The surface covered by this antibody Fv was a helical face bordered by loops, on an EF-hand domain-containing protein from Malpighiales. EF-hands are helix-loop-helix motifs best known for binding calcium. These binding effects were calculated by modelling, as were all the structures; nothing was measured. Residues were numbered sequentially along each chain shown.

Target sequence: MRQISTKGASKRLDEAQLRKIFIQFDANGDHVLSKEEIKKAFEHLGAVIPGYRANRGISHADANGDGQVNLTDELDDLVKYAVRVGYSVK

Starting heavy and light chains: VH: EVQLLESGGGLEQPGGSLRLSCVVSGFTVSSYSMNWVRQAPGKGLEWVAIIFSIIGNTYHADSVKGRFTISRDDSKNTLFLQMNNLRAEDTAVYYCTTDELDLGFITFEFWGQGTLVTVSS VL: DIVMTQSPLSLPVSPGEPASISCRSTQSSKKKSSLVVDWYLQKPGQSPQLLIYLGSNRASGVPDRFSGSGSGTYFTLKISRVEAEDFGVYYCVQTLHIPFTFGQGTKLEIK

Predicted structure:
């Protein structure tokens, strides 16, 4: 696996890559990620306990707590959470 | 050696249909995200549709949503664009593209040569 | 939708001169992530080819006279010394938000 690494740019690149991964789990194309879809995304990223990561990600991204993250204005917070806890595209 | 070869373009009347094909070699069509991008004569590039690799979900540009459908057939290693209810503004060269084979940083890494669709009365 | 606006739309240059092309996006809110852009060159009669991805990374085989920079809503592609093979139409694109959107193109032409 080839890695792109510059200290200042690495975080933006990780966010860009992770965003592209999460979009791929919107199974019906309705621009909303369900809890189950977010769980599958974290499983793809190698989470040991994907359900826990999905719950934590939703709590950071979904203010009303309905278990969903829309792709237009909530996904950014989910991606920032994923970067903060150490996920990247392998 | 990745190769993408589009076909199925031609002349059609408004309201008609065409199906574009993109035969893929050098990798399995379902392993990577695939796009259609079009270019009207003398104009710029416009993204049309994507099918993602991981679960095969699709998105279409609003200008074609409900009329065009991206799909793939793994047995033929082929990407398709079904184009229904054609309009004059759909006249363009249609390119198939694939994302980066390795890291996923690049959305339009490999491009076919394109196939021309002309819609006129 | 994020609109990408390129400037200039036409850029006449002589071989050996520098060139600079800009790309500006509509950044709609604080909740949207900062964009990065990719840059493509379409030579006459050819399909587009990738030059720069994720803002500043050169694609394989792209000479180091090409550089990309910028953040937020403003991005720049620079060519330090234009060569004969560099003429064509340059496009920026954002691929972080669906729909993916291209700039309208900048024609680099000899003059």

The helical part of the surface mixed non-polar residues (Leu13, Ala16, Ile21, Ile23 and Phe25) with basic ones (Arg12, Arg19, Lys20 and Lys80). The loops added acidic Asp26 and Asp73, along with Ala27, Gly29, His31, Leu71 and Thr72, and Asp76 lay in a helix close by. A binder therefore faced greasy patches, positive charge and negative charge within one footprint. The starting design had no reliably modelled pose, so its own contacts could not be described. Each variant below was built on the running best at that point.

### Light K32N

Per the modelling, K32N in CDR-L1 of the light chain appeared to boost binding, and the variant became the running best. With no trustworthy pose for the starting design, the contacts of the original lysine were unknown. The new light Asn32 made only marginal contact with target Asp76. The substitution removed a positive charge and left a smaller, neutral polar side chain, but so slight a contact does not explain the predicted gain.

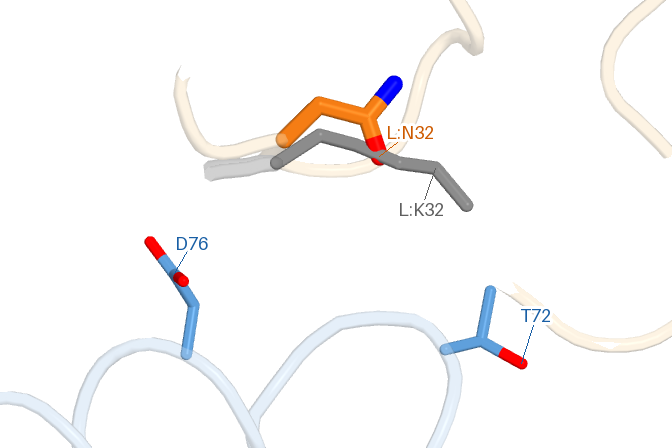
Close-up of light K32N near target Thr72 and Asp76, with the old side chain in gray, the new one in orange and the target's residues in blue. The close-ups each come from a single predicted structure, whose polar contacts are dashed; the text goes by what most predictions agree on, which may be fewer bonds.

### Heavy Y59R

If Y59R were engineered into CDR-H2 of the heavy chain, the target would be expected to find the binder a far looser partner. The running best was kept. Heavy Tyr59 had lain against target Ile23, Asp26, Gly29, His31 and Leu71 while also hydrogen-bonding to Asp26. With arginine the model gave no dependable pose, so no replacement contacts could be read. Arginine could in principle attract Asp26, but it lacks an aromatic ring, which probably suited the non-polar part of this pocket better.

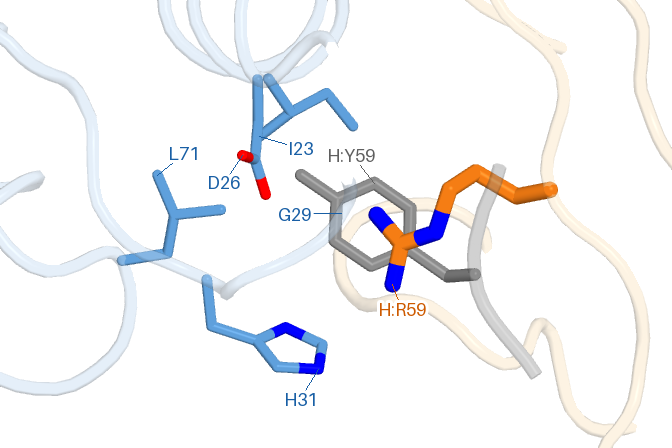
Close-up of heavy Y59R with target Ile23, Asp26, Gly29, His31 and Leu71.

### Heavy S53W

The S53W variant, altered in CDR-H2 of the heavy chain, was predicted to reach parity in affinity, and the running best stayed in place. Heavy Ser53 had made two hydrogen bonds to target Gln24, one of them through its backbone. Trp53 kept the backbone bond and exchanged the other for packing against the same glutamine. Elsewhere, heavy Asn57 lost its packing on Asp26 and Ala27, and heavy Ile106 its packing on Lys20. The larger aromatic surface may have offset these losses.

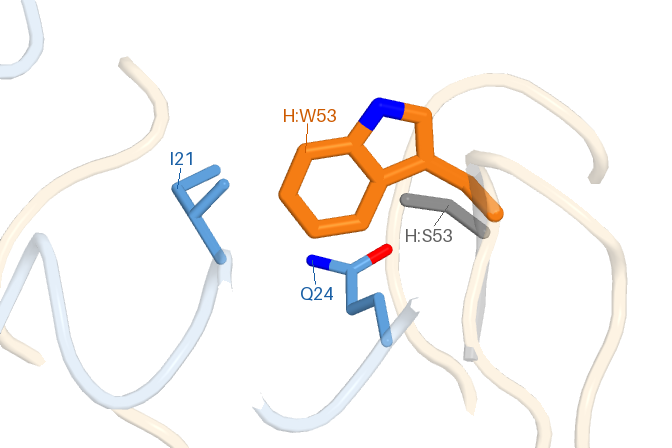
Close-up of heavy S53W with target Ile21 and Gln24.

### Heavy I55L + light H97Y

In comparison to the running best, the binder carrying heavy I55L (CDR-H2) and light H97Y (CDR-L3) showed a predicted gain in affinity, and it was carried forward. Heavy Leu55 retained the packing on target Phe25 and Ala27 that Ile55 had made, but gave up contact with Gln24. On the light chain, His97 had hydrogen-bonded to Arg19; Tyr97 packed on Arg19 instead and hydrogen-bonded to Asp76. Light Lys30 lost its packing on Thr72. Tyrosine's larger ring and its hydroxyl may have helped, but the two substitutions were never separated, so neither can be credited alone.

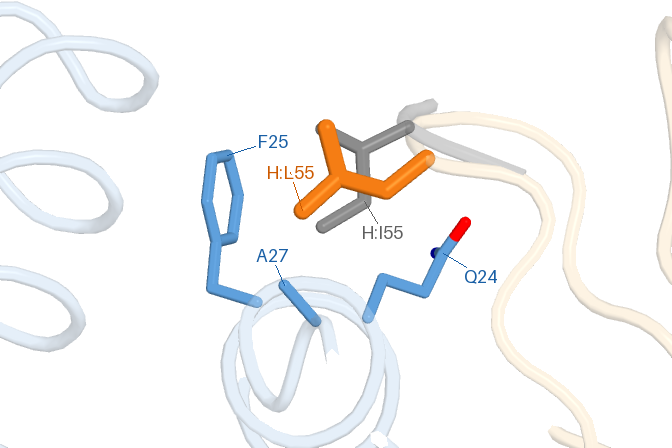
Close-up of heavy I55L with target Gln24, Phe25 and Ala27.

### Light N32D

Predicted binding after N32D in light CDR-L1 was weaker, so the running best was retained. Light Asn32 had touched target Lys80 only lightly, whereas Asp32 packed on Lys80 and hydrogen-bonded to it through its backbone. The pose also shifted. Light Thr95 and Leu96 gained contacts with Lys20, and Leu96 also reached Ala16, while heavy Ser53 and Ile54 lost their hydrogen bonds to Gln24. The local contact thus improved while the prediction worsened; one possible reason is that a new negative charge sat poorly near acidic Asp76.

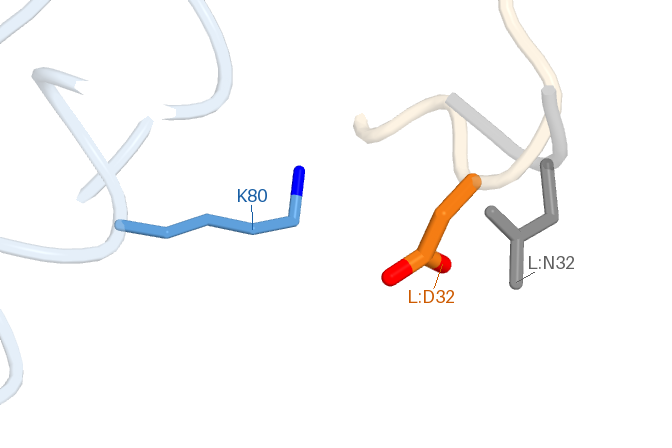
Close-up of light N32D with target Lys80.

### Heavy I54D + I106F

Adding I54D (CDR-H2) and I106F (CDR-H3) to the heavy chain was expected to make binding much weaker, and the running best did not change. Heavy Ile54 had packed on target Gln24, Phe25 and His44, with a backbone hydrogen bond to Gln24. Heavy Ile106 had packed on Lys20. The double variant yielded no pose firm enough to interpret. A charged aspartate is a poor match for the aromatic face of Phe25, which may have contributed, but the share of each substitution remains unknown.

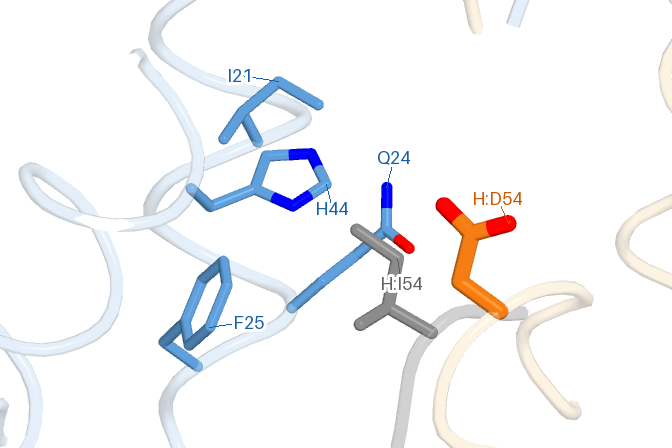
Close-up of heavy I54D with target Ile21, Gln24, Phe25 and His44.

### Heavy L55D + F105W

Per the modelling, L55D (CDR-H2) and F105W (CDR-H3), both in the heavy chain, together appeared to compromise binding severely. The previous design remained the running best. Heavy Leu55 had covered target Phe25 and Ala27, and heavy Phe105 had rested on Leu13 and Ala16. Neither new side chain could be placed with any certainty. Aspartate would put charge where non-polar contact had been, a plausible cause, although the bulkier tryptophan could also have contributed.

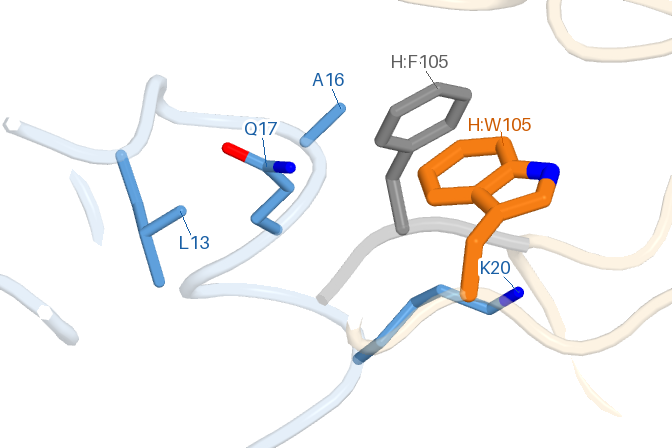
Close-up of heavy F105W with target Leu13, Ala16, Gln17 and Lys20.

### Light L96D

If L96D were engineered into CDR-L3 of the light chain, the target would be expected to find the binder a largely unchanged partner, and the running best stood. Light Leu96 had packed on target Arg19 and hydrogen-bonded to it through its backbone. Asp96 still packed there and formed salt bridges with both Arg19 and Lys20. The pose shifted: heavy Ser53 and Ile54 lost their hydrogen bonds to Gln24, while heavy Leu103 gained contacts with Ile21 and Gln24. The new charge pairing may have balanced what was lost.

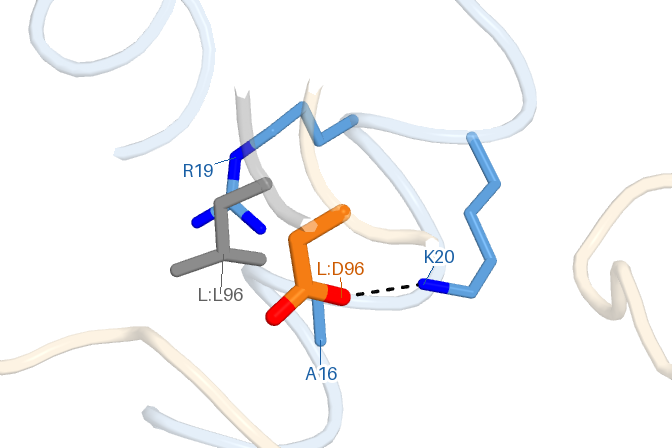
Close-up of light L96D with target Ala16, Arg19 and Lys20.

### Light L54A

The L54A variant, altered in CDR-L2 of the light chain, was predicted to show affinity parity, and it did not displace the running best. Light Leu54 had packed on target Leu13 and Ala16; the smaller Ala54 made no lasting contact. In the shifted pose, heavy Ser53 and Ile54 lost their hydrogen bonds to Gln24. In return, the side chain of heavy Asn57 bonded to the backbone of Gln24, heavy Leu101 packed on Gln24, and heavy Asp102 hydrogen-bonded to His44. These gains may have compensated for the lost non-polar contact.

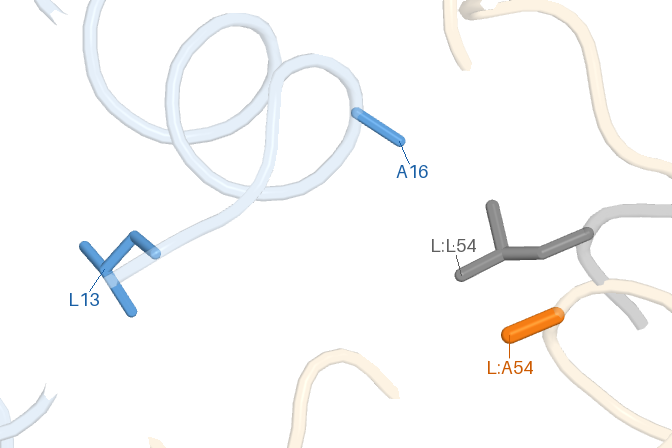
Close-up of light L54A with target Leu13 and Ala16.

### Light I98P

In comparison to the running best, the binder carrying I98P in light CDR-L3 showed a large predicted gain in affinity, and it became the new running best. Light Ile98 had packed on target His31. Pro98 packed on Ile23 instead and made a backbone hydrogen bond to His31. Nearby, light Ser33 gained a hydrogen bond to Asp76 and light Tyr97 moved its packing from Arg19 to Leu71, while light Leu96 lost its backbone bond to Arg19. Proline is compact and non-polar, which probably suited Ile23, though the contacts alone may not account for so large an effect.

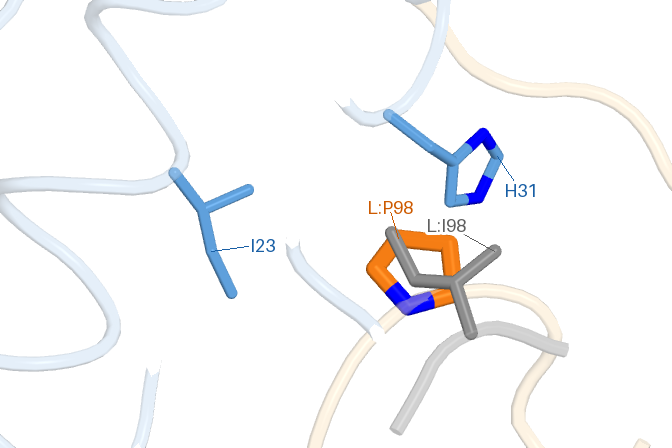
Close-up of light I98P with target Ile23 and His31.

### Heavy S53Q

Predicted binding after S53Q in heavy CDR-H2 was about the same, so the running best was unchanged. Both hydrogen bonds from heavy Ser53 to target Gln24 disappeared, and Gln53 made only glancing contact with Lys20 and Gln24. As with tryptophan at this position, the altered contacts carried no clear predicted penalty. Position 53 perhaps lay where a range of side-chain sizes could be accommodated.

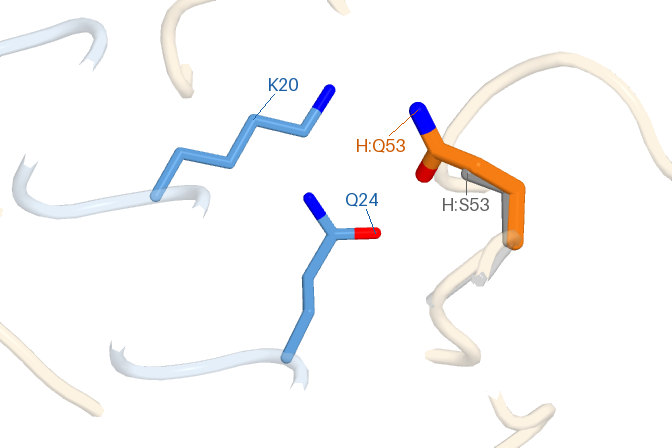
Close-up of heavy S53Q with target Lys20 and Gln24.

### Light L96P

Adding L96P to CDR-L3 of the light chain was expected to make binding much weaker, and the running best was kept. Light Leu96 had packed on target Arg19; Pro96 packed on both Arg19 and Lys20, so the local contacts do not explain the result. The pose shifted, however. Heavy Phe52 lost Lys20, heavy Leu55 lost Ala27, and the side chain of heavy Asn57 exchanged a hydrogen bond to the backbone of Ile23 for one to that of Gln24. Heavy Ile54 gained Ile21, and the side chain of heavy Tyr59 bonded to the backbone of Asp26. The loss of non-polar heavy-chain contacts may have mattered more than the local gain.

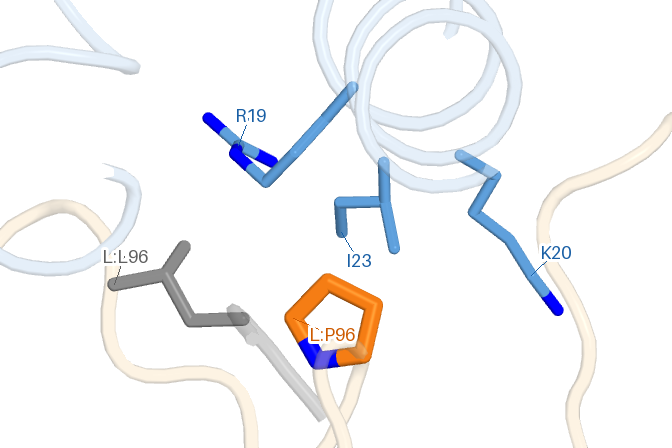
Close-up of light L96P with target Arg19, Lys20 and Ile23.

### Heavy D99A

Per the modelling, D99A in CDR-H3 of the heavy chain appeared to compromise binding severely, leaving the running best in place. Heavy Asp99 had formed a salt bridge with target Lys20, whereas Ala99 made no stable contact. The pose moved, and heavy Phe52 and Leu55 lost their packing on Lys20 and Ala27. A new hydrogen bond from heavy Thr107 to Lys20 did not rescue the prediction. Alanine carries no charge to pair with the lysine, the likeliest source of the loss.

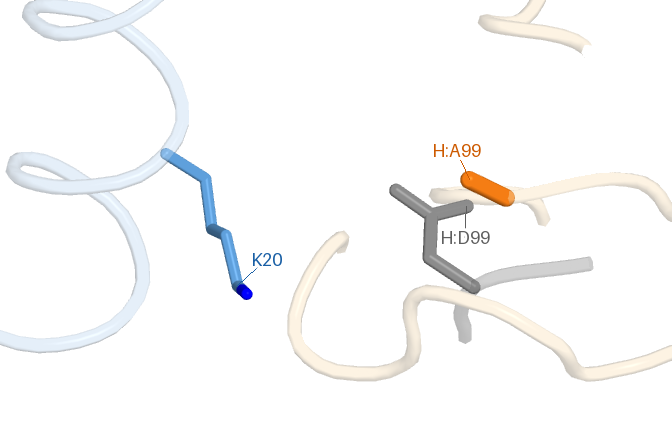
Close-up of heavy D99A with target Lys20.

### Light S33R

If S33R were engineered into CDR-L1 of the light chain, the target would be expected to find the binder an unchanged partner, and the running best stayed as it was. Light Ser33 had hydrogen-bonded to target Asp76. Arg33 formed a salt bridge with neighbouring Asp77 instead, and light Lys31 gained packing on Asp73. Positive charge fits this acidic stretch, which may be why the lost hydrogen bond carried no clear cost.

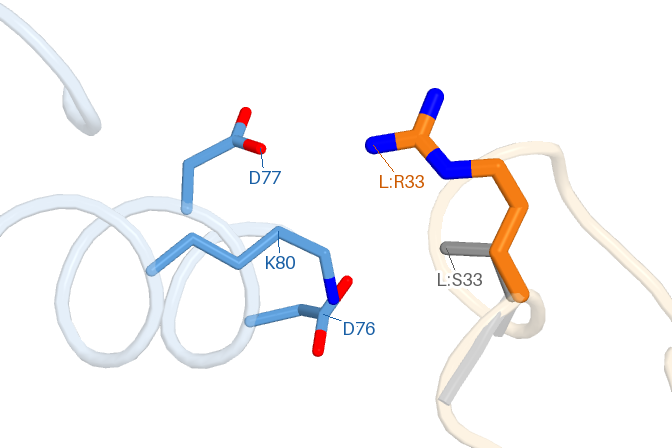
Close-up of light S33R with target Asp76, Asp77 and Lys80.

### Light S33T

The S33T variant, at the same light-chain position, was predicted to lose affinity, and the running best was retained. Light Thr33 only grazed target Asp76 and Lys80, without the hydrogen bond that serine had made. Heavy Leu55 also lost Ala27, and heavy Asn57 its bond to the backbone of Ile23. Threonine is slightly bulkier than serine and, unlike arginine, brought no charge to offset the missing bond.

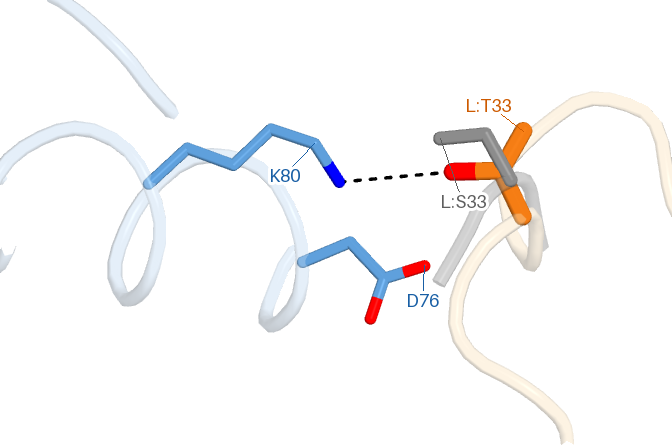
Close-up of light S33T with target Asp76 and Lys80.

### Light L96M

In comparison to the running best, the binder carrying L96M in light CDR-L3 showed a large predicted loss of affinity and was set aside. Met96 made more contacts than Leu96 had, packing on target Ala16, Arg19 and Lys20 with a backbone hydrogen bond to Arg19. Losses appeared elsewhere: heavy Phe52 left Lys20, while light Ser33 and Ser34 lost hydrogen bonds to Asp76 and Glu15. The substituted residue's own contacts do not explain the outcome; those distant losses might.

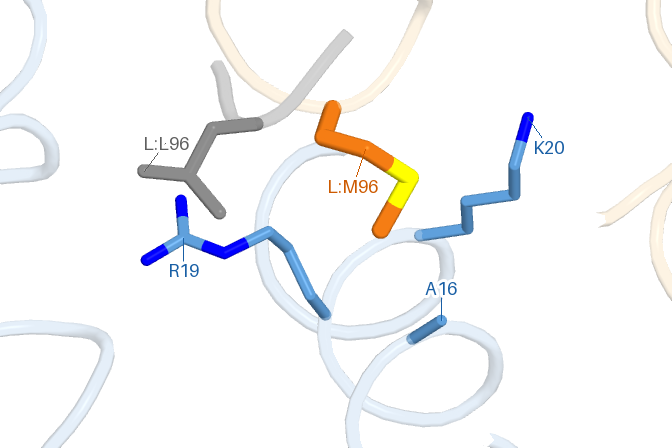
Close-up of light L96M with target Ala16, Arg19 and Lys20.

### Heavy F52Y + D99P

Predicted binding after F52Y (CDR-H2) and D99P (CDR-H3), both in the heavy chain, was much weaker, and the running best was kept. Heavy Phe52 had packed on target Lys20, Ile23 and Gln24, whereas Tyr52 packed on Gly29 in a shifted pose. Pro99 lost the salt bridge to Lys20, and heavy Ser53 and Ile54 lost their hydrogen bonds to Gln24. New contacts with Ala27 and Asn28 did not compensate. Since D99A alone was predicted to be very damaging, losing the aspartate's charge probably contributed; the effect of F52Y cannot be isolated.

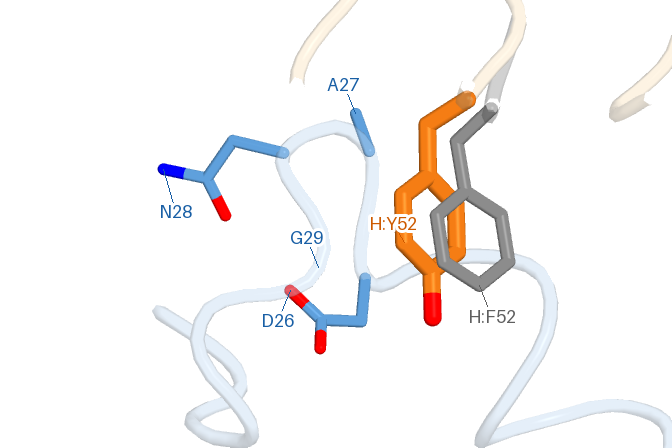
Close-up of heavy F52Y, with the old binder laid onto the new pose, and target Asp26, Ala27, Asn28 and Gly29.

### Heavy Y59H

Adding Y59H to heavy CDR-H2 was expected to make binding much weaker, so the running best again stood. Tyr59 had packed on target Ile23, Asp26, Gly29 and His31 and hydrogen-bonded to Asp26. His59 made only faint contact with Asp26, Asn28 and Gly29. Heavy Phe52, Ser53 and Leu55 also lost contacts with Lys20, Gln24 and Ala27. Histidine is aromatic but smaller than tyrosine, and probably could not fill the same space.

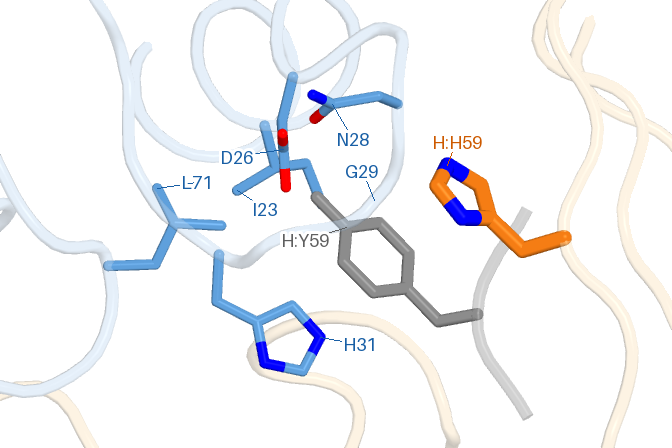
Close-up of heavy Y59H with target Ile23, Asp26, Asn28, Gly29, His31 and Leu71.

### The best design and what the target favours

The best design overall combined heavy I55L with light K32N, H97Y and I98P. It was predicted to bind far better than the starting design, with a confidently modelled interface.

Final heavy and light chains: VH: EVQLLESGGGLEQPGGSLRLSCVVSGFTVSSYSMNWVRQAPGKGLEWVAIIFSILGNTYHADSVKGRFTISRDDSKNTLFLQMNNLRAEDTAVYYCTTDELDLGFITFEFWGQGTLVTVSS VL: DIVMTQSPLSLPVSPGEPASISCRSTQSSKKNSSLVVDWYLQKPGQSPQLLIYLGSNRASGVPDRFSGSGSGTYFTLKISRVEAEDFGVYYCVQTLYPPFTFGQGTKLEIK

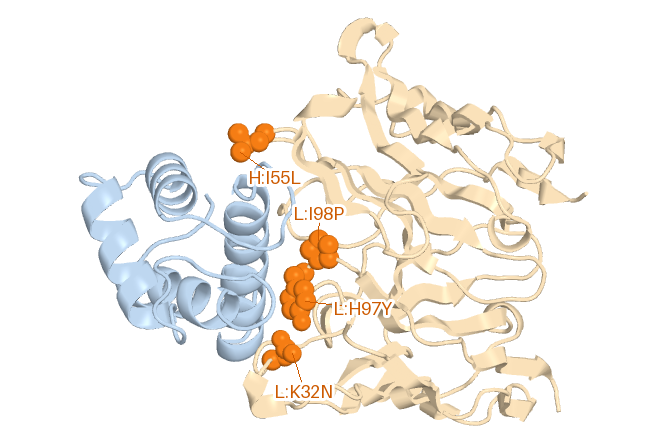
The whole final complex, with the target in pale blue, the binder in pale orange and the side chains that differ from the start as orange spheres.

The predictions favour a heavy chain that anchors the centre of this surface. Position 59 should remain tyrosine, which covers Ile23 and His31 while hydrogen-bonding to Asp26; neither arginine nor histidine served. Position 99 should remain aspartate, to pair with Lys20. Non-polar side chains at heavy 54 and 55 suit Phe25 and its neighbours, and aspartate is best avoided at both, although each was tested only alongside another substitution. Heavy 53 appears tolerant.

On the light chain, proline at 98 is strongly favoured beside Ile23 and His31. Tyrosine at 97 is a reasonable choice, though its benefit was never separated from that of heavy I55L. Asparagine was preferred at 32 over lysine and aspartate. At 33, serine or arginine suits the acidic stretch better than threonine. Leucine is the safest choice at 96: aspartate held parity before I98P was introduced, but proline and methionine were predicted to be very harmful after it. Light 54 tolerated alanine, also before I98P. More contacts around a substituted residue did not guarantee better predicted binding, so the whole interface should be checked after each change.